Edits to an antibody Fv against a Kaistia PH domain-containing protein

The target was a PH domain-containing protein from Kaistia, and the sequence used may represent a single domain. Its site was helical, with a nonpolar patch flanked by charged residues. The binder was an antibody Fv of 227 residues, numbered sequentially along VH and along VL. All structures and outcomes described here came from computation, and no affinity was measured.

Target sequence: MDVLELLGALHNALQAGASVDDTESWMQAFGAIRREIEADPKSDKYDIETLDVLAGKLATLIAELEAGRPEPDFKPARTWVAALGAAVHRRRS

Starting design: VH: EVQLAESGGGLVQPGGSLRLSCAASGFIYKSDAMHWVRQVTGNGLEWVSTIVLRVTEYYSDSVKGRFTVSRENAKNALFLQINGLRAGDTAVYYCARSSRVDRSPLDLWGRGTLVTVSS VL: DIQMTQSPSSLSASLGDRVTITCRASQTILNYLNWYQQKPGKAPKLLIYGASSLEIGVPSRFSGSGSGTDFTLTISSLQPEDFATYYCQQSDREFYLTFGQGTRLEIK

In the starting model, VH Leu53 in CDR-H2 lay against target Met27, Phe30, Ala55, Leu58 and Ala59, while its neighbors reached target Glu24 and Arg34. CDR-H1 met target Met27, Ile62, Ala63 and Glu66, and CDR-L3 covered Ala55 and Gly56. Below, binder residues carry a VH or VL label, and unlabeled residues belong to the target. Each variant was built from and compared with the current lead, initially the starting design.

The outcome of VH Arg54 to Glu, in CDR-H2, was a predicted loss of binding. The arginine had formed a salt bridge with Glu24 and rested against Met27. The glutamate made no stable contact, and the Fv adopted a different pose. Reversing the charge probably turned an attraction to Glu24 into a repulsion.

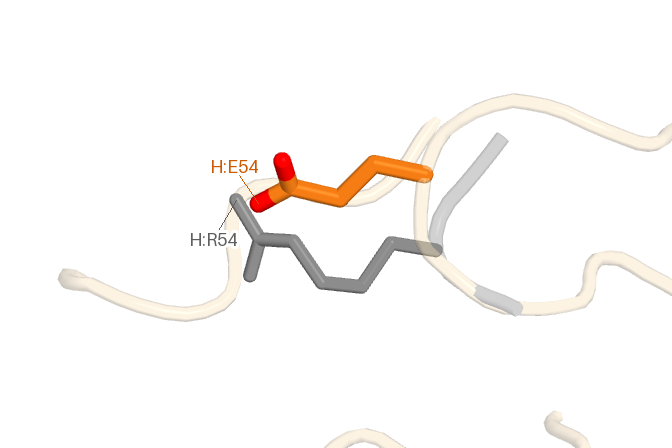
VH Arg54 to Glu, with the old binder overlaid on the new pose and no target residue near enough to draw; close-ups show the old side chain in gray, the new one in orange and target residues in blue. The close-ups each come from a single predicted structure, whose polar contacts are dashed; some don't hold up in repeat predictions, and the text doesn't count them.

Relative to the current lead, VH Leu53 to Phe was predicted to bind far worse. Leucine had fitted among the five nonpolar residues at the center of the site, whereas the variant could not be placed reliably on the target. Phenylalanine is also hydrophobic, so its larger, rigid ring was the likely difficulty.

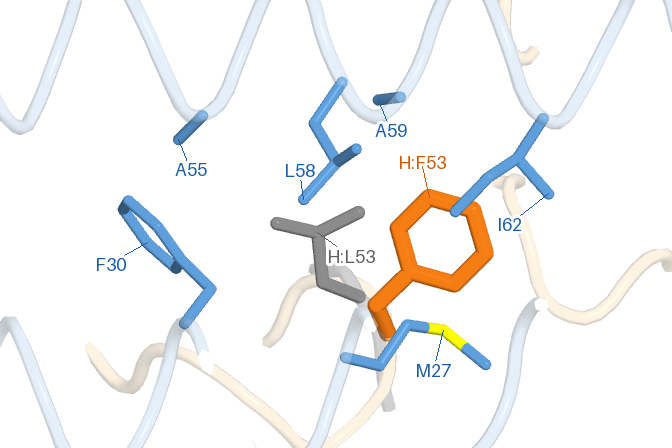
VH Leu53 to Phe, overlaid on the earlier pose, with Met27, Phe30, Ala55, Leu58, Ala59 and Ile62.

With VH Tyr29 to Thr in CDR-H1, modelled binding was much weaker. The tyrosine had lain against Glu66, and the variant had no dependable binding mode. A short, branched side chain may have been unable to reach Glu66 or to support the loop in the same way.

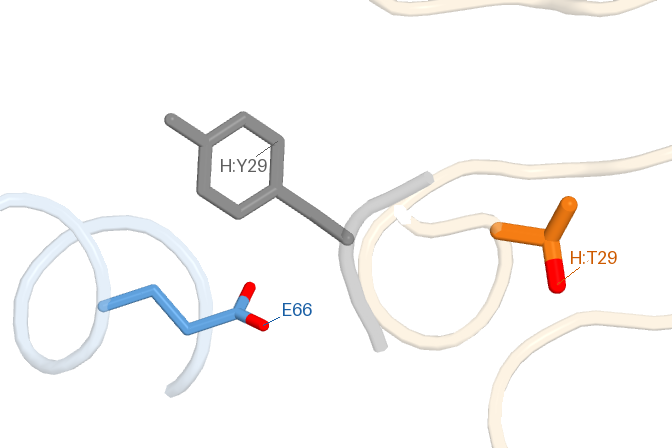
VH Tyr29 to Thr, overlaid on the earlier pose, with Glu66.

For VH Tyr58 to Trp, in CDR-H2, the computed change in binding was a large decrease. Tyrosine had packed against Arg34, a common pairing of an aromatic ring with an arginine. Tryptophan can pair similarly, yet the position of this variant on the target was uncertain. The bulkier ring or the missing hydroxyl may have been responsible.

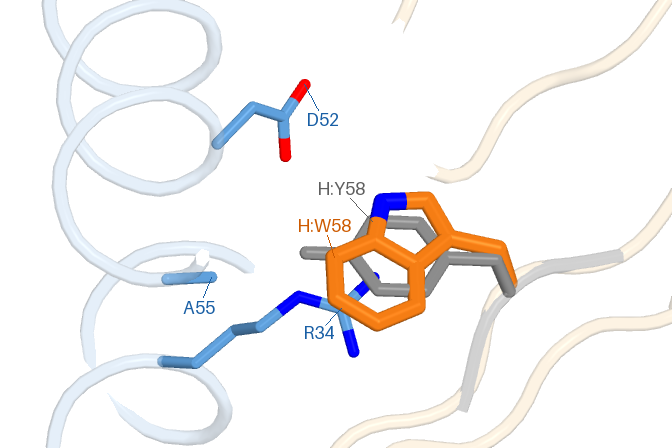
VH Tyr58 to Trp, overlaid on the earlier pose, with Arg34, Asp52 and Ala55.

The outcome of VH Tyr58 to Val was a large predicted loss of binding. Valine removed the ring that had faced Arg34, and again no reliable complex emerged. Since both a larger and a smaller residue fared poorly, the position appeared to depend on tyrosine's particular shape and chemistry.

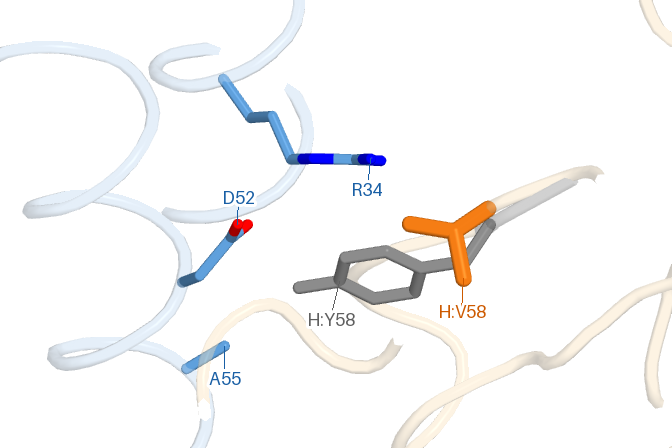
VH Tyr58 to Val, overlaid on the earlier pose, with Arg34, Asp52 and Ala55.

Relative to the current lead, VL Glu94 to Gln, in CDR-L3, was predicted to bind better. The glutamate had only grazed Gly56, and the glutamine lightly touched Asp52, Val53 and Gly56. Such faint contacts explained little, but removing a negative charge near Asp52 plausibly eased repulsion while preserving side-chain size. This variant became the current lead.

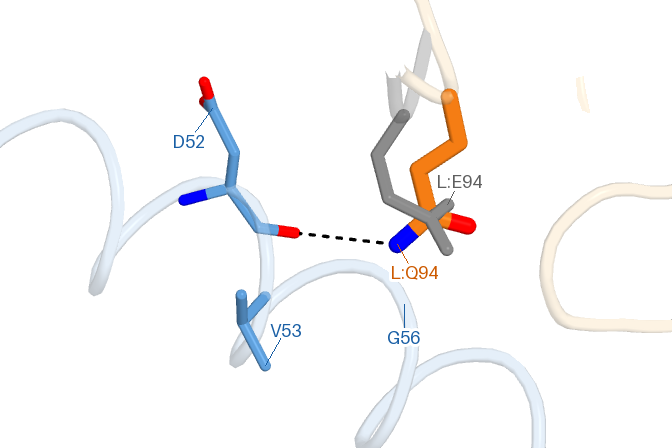
VL Glu94 to Gln, with Asp52, Val53 and Gly56.

With VH Ser31 to Ala in CDR-H1, expected binding was far weaker. Serine had packed against Ile62 and Ala63 and made two hydrogen bonds to Glu66, one involving the backbone. Alanine kept the packing but lost both bonds. The hydroxyl therefore seemed to anchor Glu66, and perhaps also held the loop in position for the backbone bond.

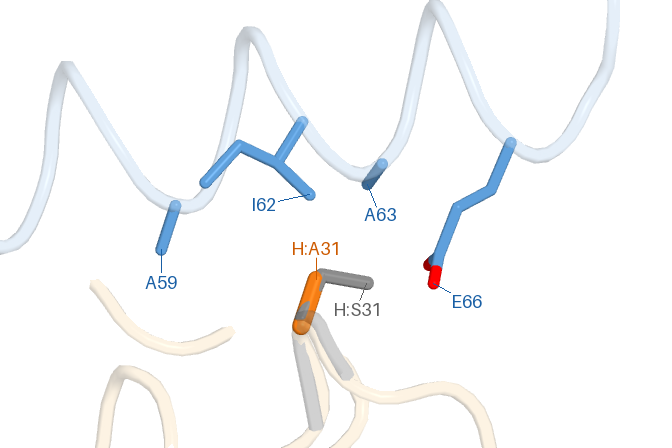
VH Ser31 to Ala, with Ala59, Ile62, Ala63 and Glu66.

For VH Leu53 to Tyr, the predicted change in binding was a large decrease. The close fit of leucine to the nonpolar patch gave way to a complex too uncertain to interpret. As with phenylalanine, the ring was probably too large, and tyrosine also brought a hydroxyl to a surface with few polar partners.

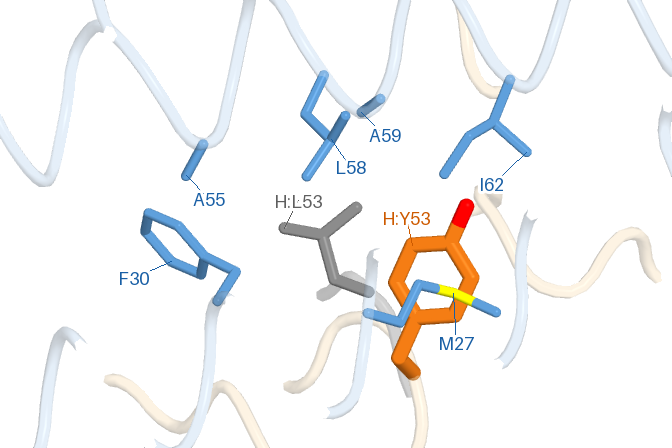
VH Leu53 to Tyr, overlaid on the earlier pose, with Met27, Phe30, Ala55, Leu58, Ala59 and Ile62.

The outcome of VL Phe95 to Pro, in CDR-L3, was a large loss of modelled binding. The phenyl ring had covered Ala55 and Gly56, whose minimal side chains leave room for a flat group to approach the helix. Proline held no lasting contact with the target. It probably lacked the reach, and may also have constrained the loop.

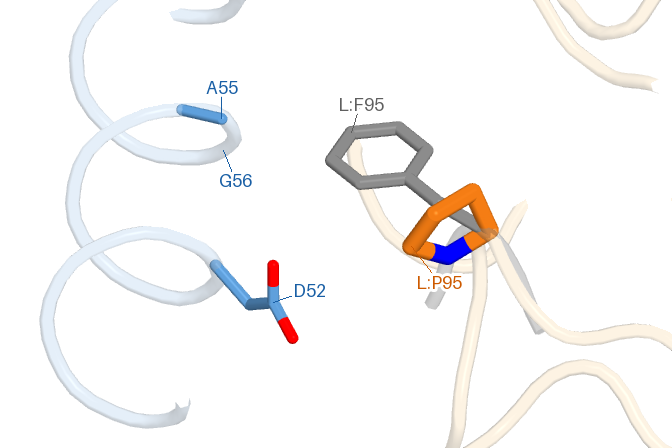
VL Phe95 to Pro, with Asp52, Ala55 and Gly56.

Relative to the current lead, VH Ser31 to Tyr was predicted to bind much worse. No trustworthy pose replaced the one in which serine met Ile62, Ala63 and Glu66. Tyrosine retains a hydroxyl but carries it much farther from the backbone. Together with the alanine variant, this suggested a need for a residue that was both small and able to donate a hydrogen bond.

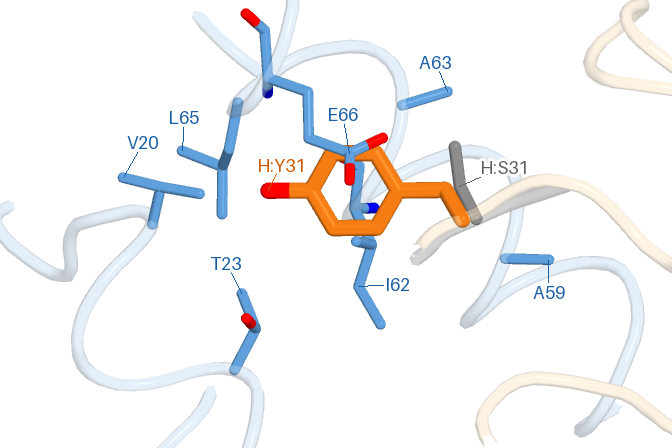
VH Ser31 to Tyr, overlaid on the earlier pose, with target residues including Ile62, Ala63 and Glu66.

With VL Phe95 to Gln, computed binding was far weaker. Glutamine lay against Asp52 instead of Ala55 and Gly56, and other contacts shifted as well. VH Tyr58 moved from Arg34 to Asp52, VH Asp102 lost a salt bridge it made with Lys57 in the current lead, and VH Lys30 gained a hydrogen bond to Thr23. The new contacts evidently did not compensate. Like proline, glutamine left Ala55 and Gly56 uncovered, which pointed to the value of a broad nonpolar side chain here.

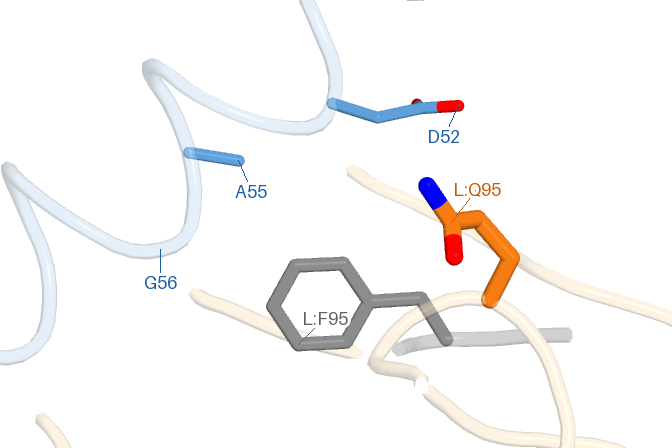
VL Phe95 to Gln, with Asp52, Ala55 and Gly56.

For VH Asp102 to Glu, in CDR-H3, the predicted change in binding was an increase. Aspartate had contributed only the salt bridge to Lys57. Glutamate kept that bridge, packed against Gly56 and Lys57, and added a hydrogen bond to Thr60. The extra methylene apparently let the same charge engage more of the helix. This variant became the current lead, retaining VL Gln94.

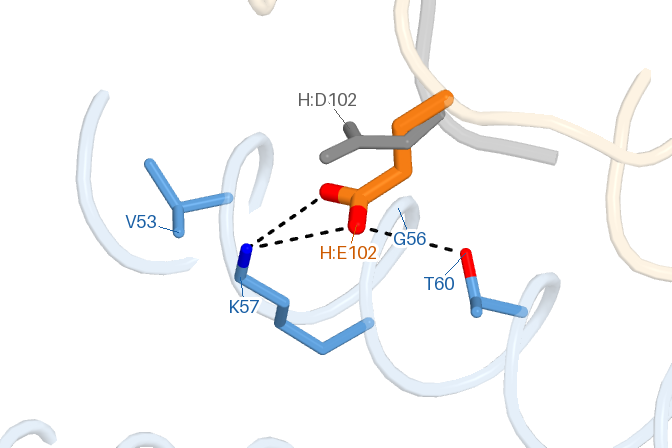
VH Asp102 to Glu, with Val53, Gly56, Lys57 and Thr60.

The outcome of VL Asp92 to Phe, in CDR-L3, was no real change in predicted binding. Neither side chain made a persistent contact with the target, which probably explained why so large a chemical change mattered so little. The edit was not carried forward.

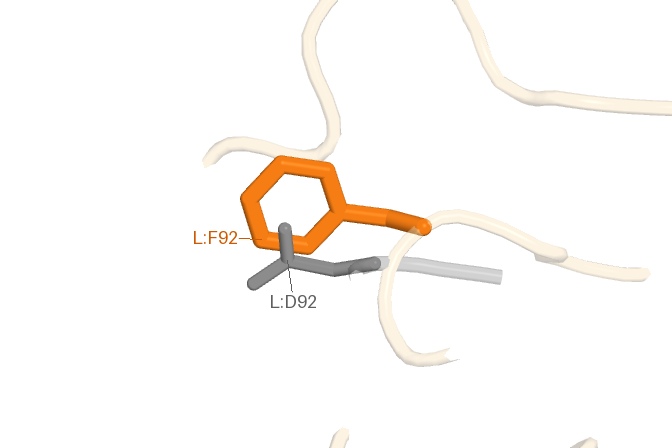
VL Asp92 to Phe, with no target residue near enough to draw.

Relative to the current lead, VH Tyr29 to Arg was predicted to bind better. Arginine packed against Glu66 as tyrosine had. In CDR-H3, VH Val101 gained contact with Ala59 and Thr60, while VH Arg100 lost contact with Ala63. Tyrosine and arginine both reach farther than threonine, so length probably mattered at this position. The positive charge may also have suited Glu66, although no salt bridge was seen and the gain could have come partly from the CDR-H3 adjustment. This variant became the current lead.

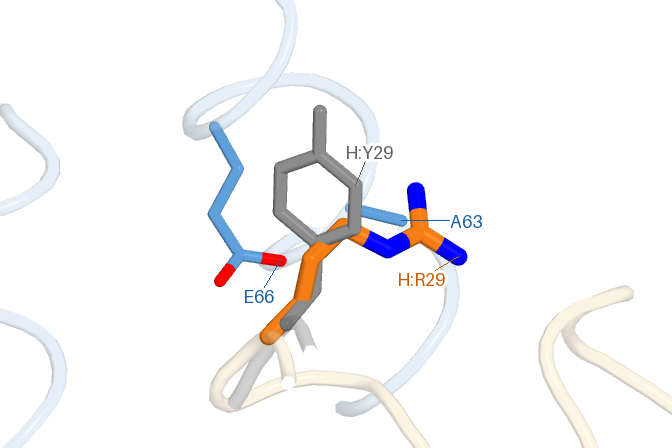
VH Tyr29 to Arg, with Ala63 and Glu66.

With VH Leu53 to Gly, modelled binding was far weaker. The edit removed the side chain that had filled the nonpolar patch, and the variant had no well-defined placement. Glycine probably left a void and loosened the loop. Alongside the two aromatic variants, this suggested that the patch required filling but had little room to spare.

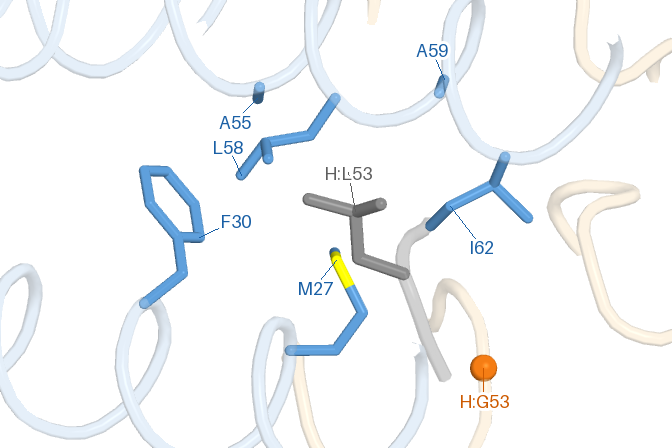
VH Leu53 to Gly, overlaid on the earlier pose, with Met27, Phe30, Ala55, Leu58, Ala59 and Ile62.

The best design overall combined VL Glu94 to Gln, VH Asp102 to Glu and VH Tyr29 to Arg. It was predicted to bind far better than the starting design, and its interface was modelled with confidence. In that model, VL Gln94 formed a hydrogen bond to the backbone of Asp52. VH Tyr58 also hydrogen-bonded to Asp52, and VH Lys30 to Thr23.

Final design: VH: EVQLAESGGGLVQPGGSLRLSCAASGFIRKSDAMHWVRQVTGNGLEWVSTIVLRVTEYYSDSVKGRFTVSRENAKNALFLQINGLRAGDTAVYYCARSSRVERSPLDLWGRGTLVTVSS VL: DIQMTQSPSSLSASLGDRVTITCRASQTILNYLNWYQQKPGKAPKLLIYGASSLEIGVPSRFSGSGSGTDFTLTISSLQPEDFATYYCQQSDRQFYLTFGQGTRLEIK

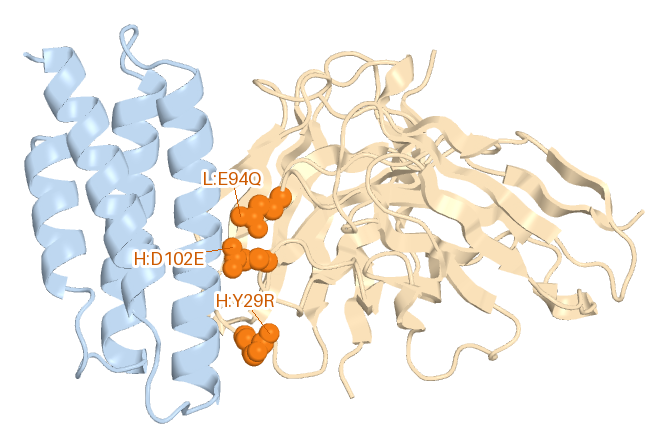
The whole final complex, with the target in pale blue, the binder in pale orange and the side chains that differ from the start as orange spheres.

Overall, the predictions favored a closely fitted core. They favored leucine at VH 53 against Met27, Phe30, Ala55, Leu58 and Ala59, a small hydroxyl-bearing residue at VH 31 for Glu66, tyrosine at VH 58 against Arg34, and a flat nonpolar ring at VL 95 over Ala55 and Gly56. Around that core, they favored side chains suited to the local charge: arginine at VH 54 for Glu24, a long and preferably basic residue at VH 29 beside Glu66, glutamate at VH 102 for Lys57 and Thr60, and a neutral amide at VL 94 near Asp52. They disfavored acidic residues facing Glu24 or Asp52, aromatic rings at VH 31 or VH 53, and tryptophan at VH 58. They also disfavored giving up the reach of VH 29, the hydroxyl of VH 31, the side chain of VH 53, or the rings of VH 58 and VL 95.